# Edits to a nanobody against a DUF402 domain

The target is a DUF402 domain-containing protein from a Chloroflexota bacterium.

Target sequence: MTPQRRFAAGEVVAWRNCPRDASGRHGPSFAIGMRVVRDEPGELVLYRGQGYPMRRRNSERGTVPGFRHQPVRRLLDGWAVVPEWSRSHVLLVMDPNGKHATSLFSNATTGAPEFWYVDLIGPVARRGACLDFLEDGLDVVIELDLRRWKFKDADELEWNVTNGVYNRAEADALYAEGEAAVAELIRSRARFEQWLAWTPDPSWEPPQMPAGWDAV

Starting nanobody, numbered sequentially along the chain: DVQLQESGGGSVQAGGSLTLSCTASGLDVDDSSMGWYRQAPGKERELIATIIGNGSTNYKDSVQGRFIITRDNTGDNTKSTVTLQMNRLKPEDTAVYYCNTLNFREAERTWGQGTRVTVSS

Predicted structure:
Amino acid sequence: MTPQRRFAAGEVVAWRNCPRDASGRHGPSFAIGMRVVRDEPGELVLYRGQGYPMRRRNSERGTVPGFRHQPVRRLLDGWAVVPEWSRSHVLLVMDPNGKHATSLFSNATTGAPEFWYVDLIGPVARRGACLDFLEDGLDVVIELDLRRWKFKDADELEWNVTNGVYNRAEADALYAEGEAAVAELIRSRARFEQWLAWTPDPSWEPPQMPAGWDAV
Amino acid sequence: DVQLQESGGGSVQAGGSLTLSCTASGLDVDDSSMGWYRQAPGKERELIATIIGNGSTNYKDSVQGRFIITRDNTGDNTKSTVTLQMNRLKPEDTAVYYCNTLNFREAERTWGQGTRVTVSS
Repeated sequence: MTPQRRFAAGEVVAWRNCPRDASGRHGPSFAIGMRVVRDEPGELVLYRGQGYPMRRRNSERGTVPGFRHQPVRRLLDGWAVVPEWSRSHVLLVMDPNGKHATSLFSNATTGAPEFWYVDLIGPVARRGACLDFLEDGLDVVIELDLRRWKFKDADELEWNVTNGVYNRAEADALYAEGEAAVAELIRSRARFEQWLAWTPDPSWEPPQMPAGWDAV
Repeated sequence: DVQLQESGGGSVQAGGSLTLSCTASGLDVDDSSMGWYRQAPGKERELIATIIGNGSTNYKDSVQGRFIITRDNTGDNTKSTVTLQMNRLKPEDTAVYYCNTLNFREAERTWGQGTRVTVSS
């Protein structure tokens, strides 16, 4: 088998969340066109600016009162355009074989950094121009100065435990990984501080989705 | 092995205050978090407050602003004391409170014996 090539800076990839549906099968449900900033062993860095393309796969979803993100019951054919909802630029930093990705959110108008965000994810799978990951149901939001942080969507994770999607050991590991990710950000501050000063190439306009972005 | 010594707790009327303390020894302070979970009868253990590194904190929403976690790392990198000041206590805060540490490299928690807190109306 030929190893997947590394992307050059400026290339456009599809960053795709591949959740489990009600039957335990998973596939891409949300895709964001992003530009590669760095792709090295142990470090993948991606950028999304305003106007970057976003697509949501058609799906049947649950109706759980109070949840921001309803669980996927079944993925369907076809994709819809997702209107821009974010006022932020996002720089995503991860070890693609690790258990989390750490993002810097910056104000899209002023460029000022605002906060850090941790997605708890499985290893990233590479398929052509697609970067596929399974996002687990727990996130961490961290203030820019690192003084405070919170778990986000913990109620959704606990619902998934109650309903047998996750067992208790799996959920406990996610909380532990969230705390570890915060500690890594604090301990590796100099590495992450380089990104506070980073700005995208001024020639980077919102891209089109790469060929093959919608492959299932 | 990490050793935890807990103190504090007891009974208080609603609106009162209590302070919990936990001293951990045998840990790597730079590679660990400390904090409290609590468990009410018939419920799962739930995270209340965590402190990491130089004082980076997390609080459960329902205790934010009422509970204050602080950490004293003076001296030895193998010992740490955390304090949970619990103010404006409510009957729903009644639980056993467990001090814990998380070792980041091993992803393993060490738990204290538990400290009972009872808040009466």

All structures and binding changes here come from a computational model's assessment of predicted interfaces, and none is measured.

1. The first candidate puts lysine in place of the binder's Thr50 and tryptophan in place of Ser56, both in CDR2. Thr50 rests against the target's Trp149, while Ser56 hydrogen-bonds to the backbone of target Leu146. The candidate is predicted to bind more weakly, so the starting design remains the parent sequence. Trp56 adds contacts with the target, and Lys50 forms a salt bridge with its Glu179, but the binder's Arg109 trades Glu179 for target Asp172. Disturbing CDR3 may outweigh the gains, though neither edit can be blamed alone.

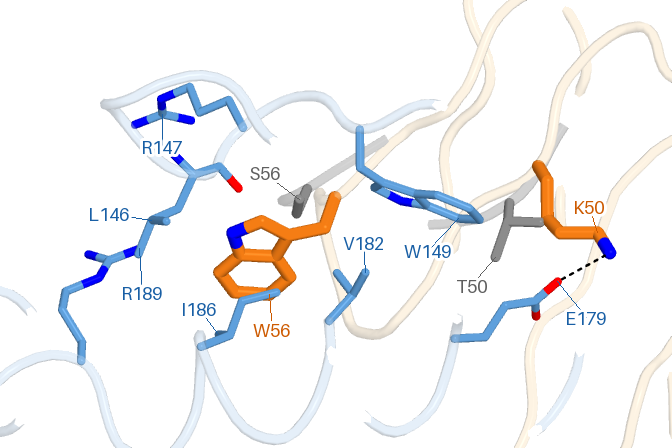
Lys50 and Trp56 near target Leu146, Arg147, Trp149 and Glu179, with old side chains gray, new ones orange and target residues blue. Here and below, any dashes link polar atoms that lie close in one sampled model; the text follows the consensus of the predictions, so the two can differ.

2. Isoleucine goes in place of Arg109, the CDR3 residue salt-bridged to the target's Glu179. Predicted binding is far weaker, and the edit is dropped. No reliable complex emerges, probably because a short hydrocarbon side chain cannot supply arginine's reach or charge.

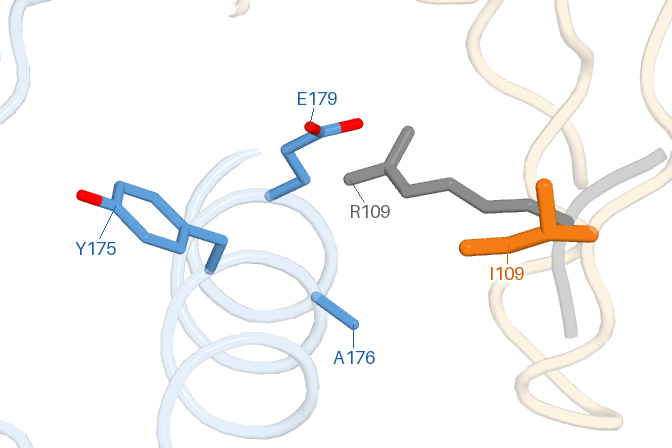
Isoleucine at 109, overlaid on the parent's pose, with target Tyr175, Ala176 and Glu179.

3. This candidate has tyrosine in place of Asp31 in CDR1 and tryptophan in place of Ile52 in CDR2. Asp31 pairs with the target's Arg187, and Ile52 nestles among its Trp149, Glu179, Val182 and Ala183. The result is predicted to bind far more weakly and is set aside. Its placement on the target is uncertain. Tryptophan may overfill the space around Ile52, but the loss of Asp31's charge could also contribute.

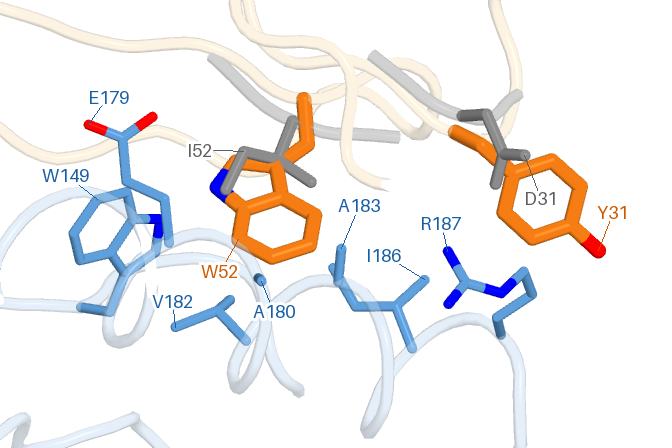
Tyr31 and Trp52, overlaid on the parent's pose, near target Trp149, Val182, Ala183 and Arg187.

4. Glutamate in place of Asp31 lengthens the side chain that pairs with the target's Arg187. The candidate is predicted to bind more tightly and becomes the parent sequence. Glu31 makes the same salt bridge. Its extra methylene may ease the geometry, but the contacts themselves do not explain the gain.

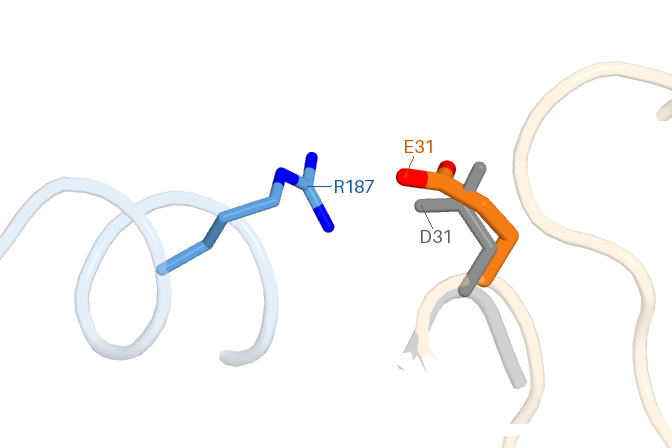
Glutamate at 31 beside target Arg187.

5. Asparagine is tried in place of Leu102, a CDR3 residue lying against Ala176 and Glu179 on a target helix. This candidate is expected to bind much more weakly and is not kept. The model cannot position it with confidence. A polar amide is probably a poor substitute for leucine's hydrophobic contact with the helix.

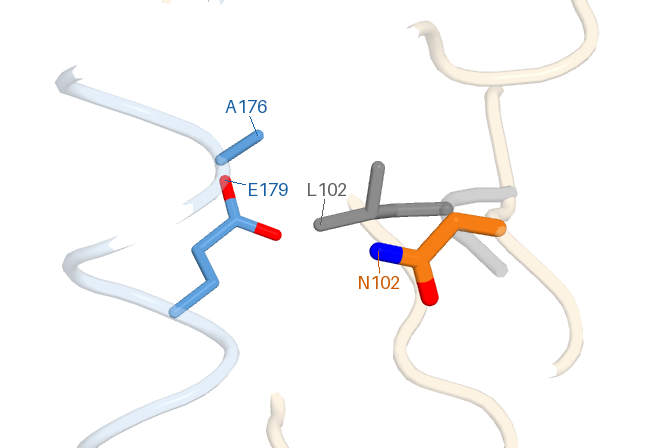
Asparagine at 102, overlaid on the parent's pose, with target Ala176 and Glu179.

6. The next edit is phenylalanine in place of the same Leu102, facing the target's Ala176 and Glu179. Here too the prediction is for far weaker binding, and leucine stays. No dependable binding mode is found. Since a polar and an aromatic replacement both fare badly, the site seems to select for size and shape as well as hydrophobicity.

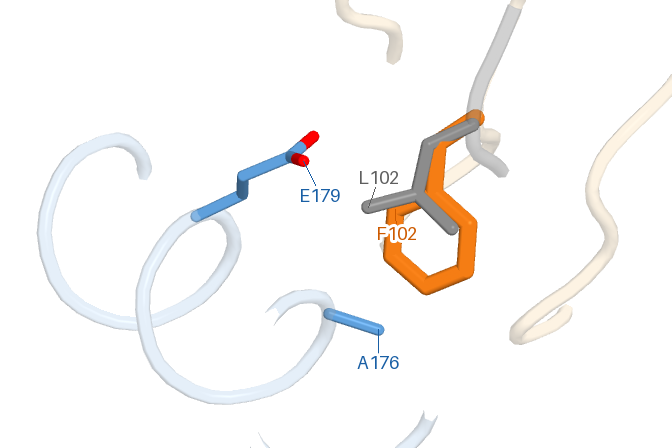
Phenylalanine at 102 with target Ala176 and Glu179.

7. Arginine goes in place of Thr50, which in the current parent touches the target's Trp149 and Glu179. The candidate is predicted to bind far more weakly and is discarded. Its complex is too uncertain to interpret. Together with the earlier lysine, it suggests that a long cation fits poorly here despite the nearby acid.

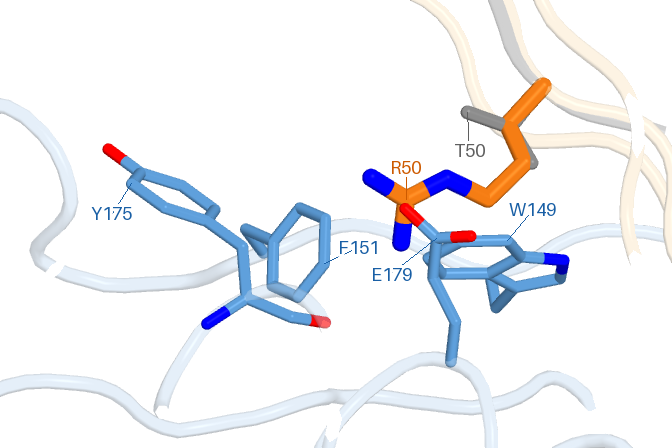
Arginine at 50, overlaid on the parent's pose, among target Trp149, Phe151, Tyr175 and Glu179.

8. Isoleucine in place of Arg109 returns, now alongside Glu31, again removing the partner of the target's Glu179. Much weaker binding is predicted, so the parent sequence stands. Once more there is no trustworthy complex, which suggests that the gain at position 31 cannot make up for this salt bridge.

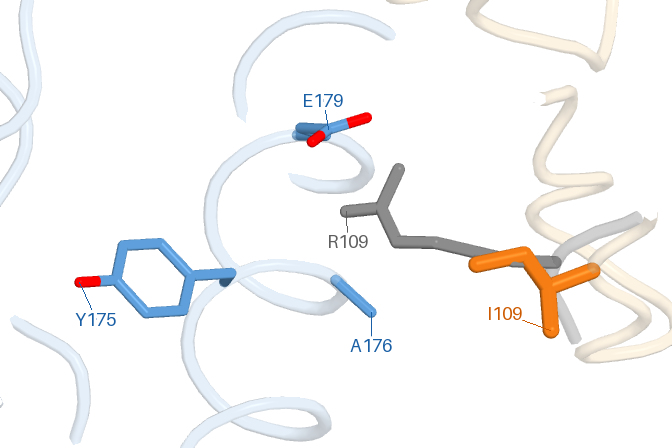
Isoleucine at 109, overlaid on the parent's pose, near target Tyr175, Ala176 and Glu179.

9. This candidate carries aspartate in place of Gly55, a CDR2 residue that only grazes the target's Arg147. It is predicted to bind more tightly, and Asp55 joins Glu31 in the parent sequence. The new carboxylate forms a salt bridge with Arg147, while the binder's Thr57 gains hydrogen bonds to the Arg147 backbone and to target Arg148. Complementing the charge of this basic loop probably also steadies the neighboring contacts.

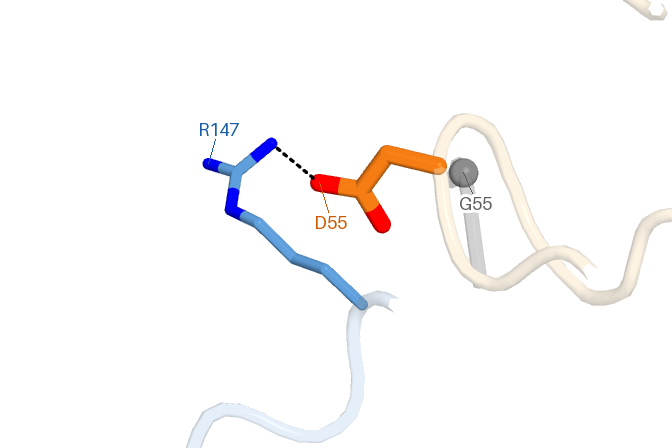
Aspartate at 55 beside target Arg147.

10. Glycine goes in place of both Ser56 and Arg109. The serine hydrogen-bonds to the target's Trp149 and Leu146 backbone, and the arginine pairs with its Glu179. The candidate is predicted to bind far more weakly, and neither edit is retained. No convincing pose is found. Given the isoleucine results, losing Arg109 could be enough, so the cost of Gly56 remains unknown.

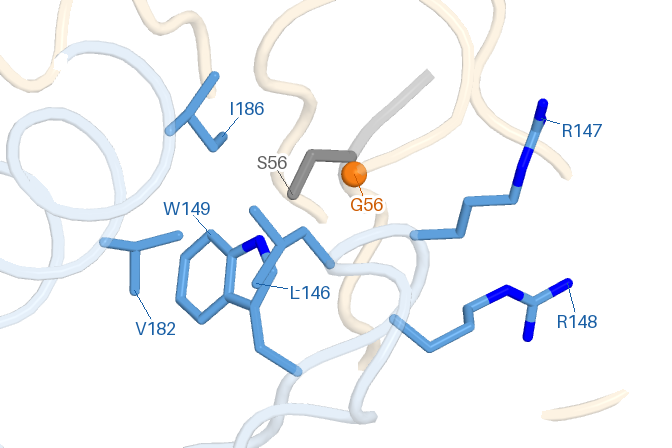
Glycine at 56, overlaid on the parent's pose, near target Leu146, Arg147 and Trp149.

11. Lysine in place of Glu31 is combined with leucine in place of Ala107 in CDR3. Glu31 pairs with the target's Arg187, whereas Ala107 has no consistent contact. Tighter binding is predicted, and both edits pass into the parent sequence. Lys31 makes no lasting contact, Leu107 just brushes the target's Ala176, Glu177 and Ala180, and the binder's Ile52 loses touch with Glu179. These changes do not readily explain the gain, and neither edit can take sole credit. The Arg187 salt bridge does appear dispensable in this setting.

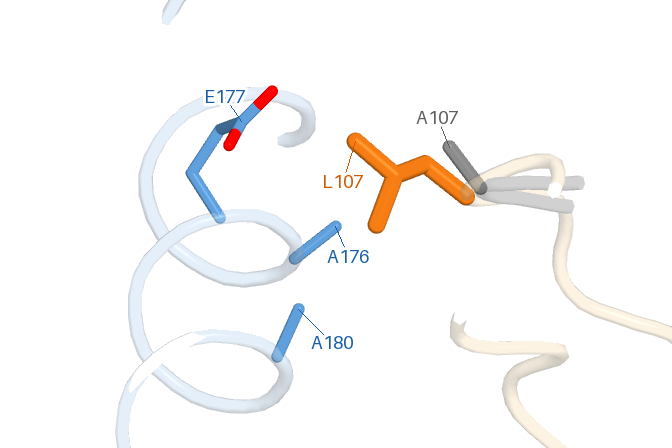
Leucine at 107 near target Ala176, Glu177 and Ala180.

12. Glycine in place of Asp55 restores the original residue at the position paired with the target's Arg147. This candidate is predicted to bind more weakly, so aspartate is kept. The salt bridge disappears, as does the added hydrogen bond from binder Thr57 to the Arg147 backbone. A new backbone hydrogen bond from binder Tyr59 to target Lys150 apparently does not compensate. The reversal supports a real role for the acid in the model.

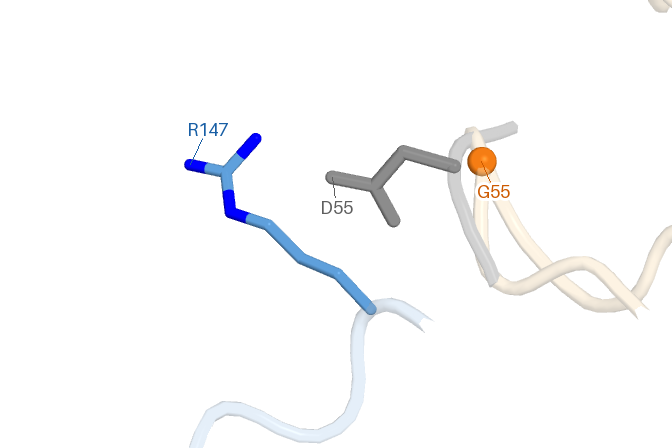
Glycine at 55 beside target Arg147.

13. Serine in place of Gly53 accompanies glycine in place of Asp55. Gly53 has no regular contact with the target, while Asp55 pairs with its Arg147. The pair is predicted to bind far more weakly and is not adopted. Ser53 makes no steady contact either, but CDR2 rearranges: Asn54 meets the target's Ile186, and Ser56 gains a hydrogen bond to the Arg147 backbone as Thr57 loses one. The drop exceeds that for Gly55 alone, suggesting that the loop benefits from glycine's conformational freedom at 53.

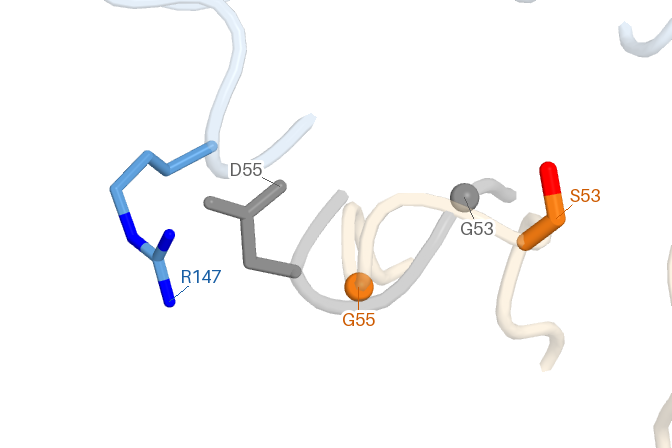
Ser53 and Gly55 with target Arg147.

14. Leucine is tried in place of Ile52, which now sits against the target's Trp149, Val182, Ala183 and Ile186. The model predicts weaker binding, and isoleucine stays. Leu52 loses contact with Ala183, and the binder's Asp55 and Thr57 lose their salt bridge and added hydrogen bond to target Arg147, although Ser56 moves against that residue. Shifting the branch point of the side chain seems enough to unsettle the loop.

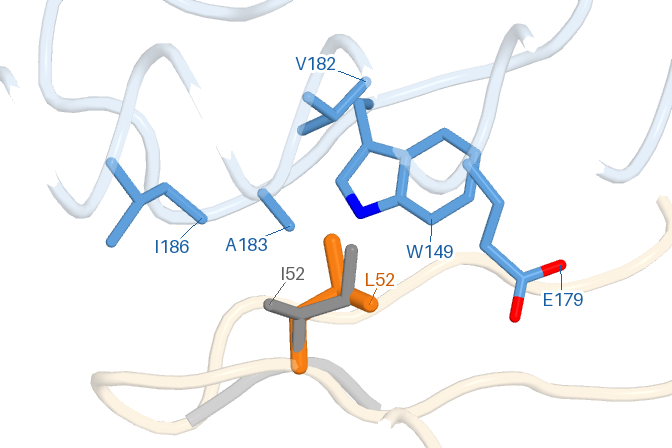
Leucine at 52 among target Trp149, Val182, Ala183 and Ile186.

15. This candidate has leucine in place of Ser33 in CDR1 and aspartate in place of Asn58 in CDR2. Ser33 hydrogen-bonds to the target's Glu179, and Asn58 lies against its Trp149. Binding is predicted to be much weaker, leaving the parent sequence unchanged. The complex cannot be modelled reliably. Removing a hydroxyl beside Glu179 and putting a charge against Trp149 could each be costly, and their effects cannot be separated.

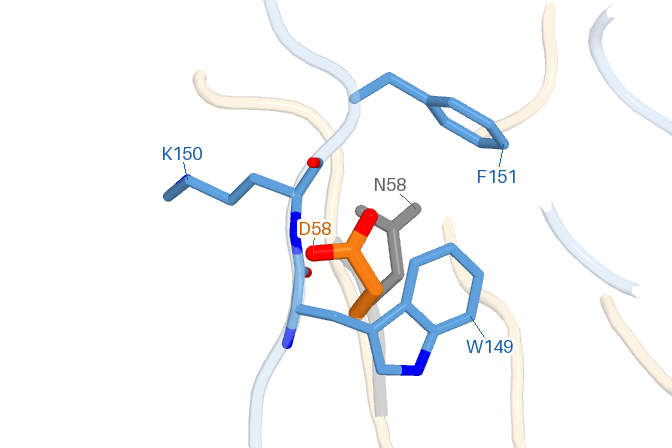
Aspartate at 58, overlaid on the parent's pose, near target Trp149, Lys150 and Phe151.

The best design is candidate 11, which differs from the start by Lys31, Asp55 and Leu107. It is predicted to bind far more tightly than the starting nanobody, with a confidently modelled interface.

Final sequence: DVQLQESGGGSVQAGGSLTLSCTASGLDVDKSSMGWYRQAPGKERELIATIIGNDSTNYKDSVQGRFIITRDNTGDNTKSTVTLQMNRLKPEDTAVYYCNTLNFRELERTWGQGTRVTVSS

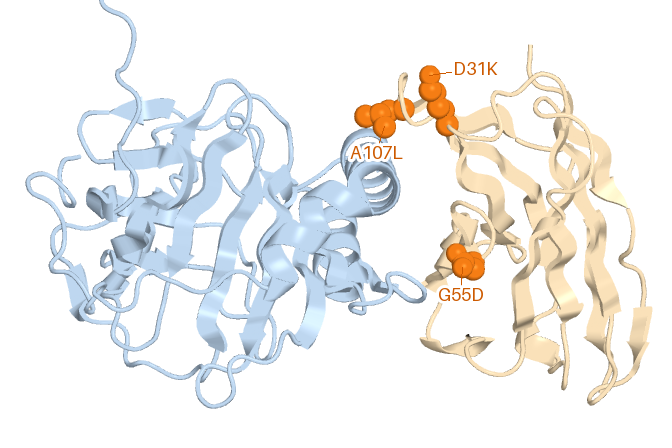
The whole final complex, with the target pale blue, the binder pale orange and the side chains that differ from the start as orange spheres.

The predictions favor a binder that grips both the target's loop and strand from Leu146 to Phe151 and its helix around Glu179. On the loop and strand, they favor an acid at binder position 55 facing Arg147, with Ser56 and Thr57 supplying hydrogen bonds. Thr50 and Asn58 cover the target's Trp149, and β-branched Ile52 fits between that ring and the helix. Framework residues Leu47, Asp61 and Glu44, none of them tested, meet the target's Phe151, Lys150 and Arg168, respectively.

On the helix, the target's Glu179 is best served by the long cation of binder Arg109, with the hydroxyl of Ser33 alongside. The alanine-rich surface takes hydrophobic side chains, specifically leucine at 102, with Phe104 nearby. An acid at 31 appears optional, at least with Leu107 present.

The predictions argue against removing the charge at 55 or 109, placing long cations at 50, changing the shape of Ile52 or Leu102 and, more tentatively, adding a side chain at Gly53.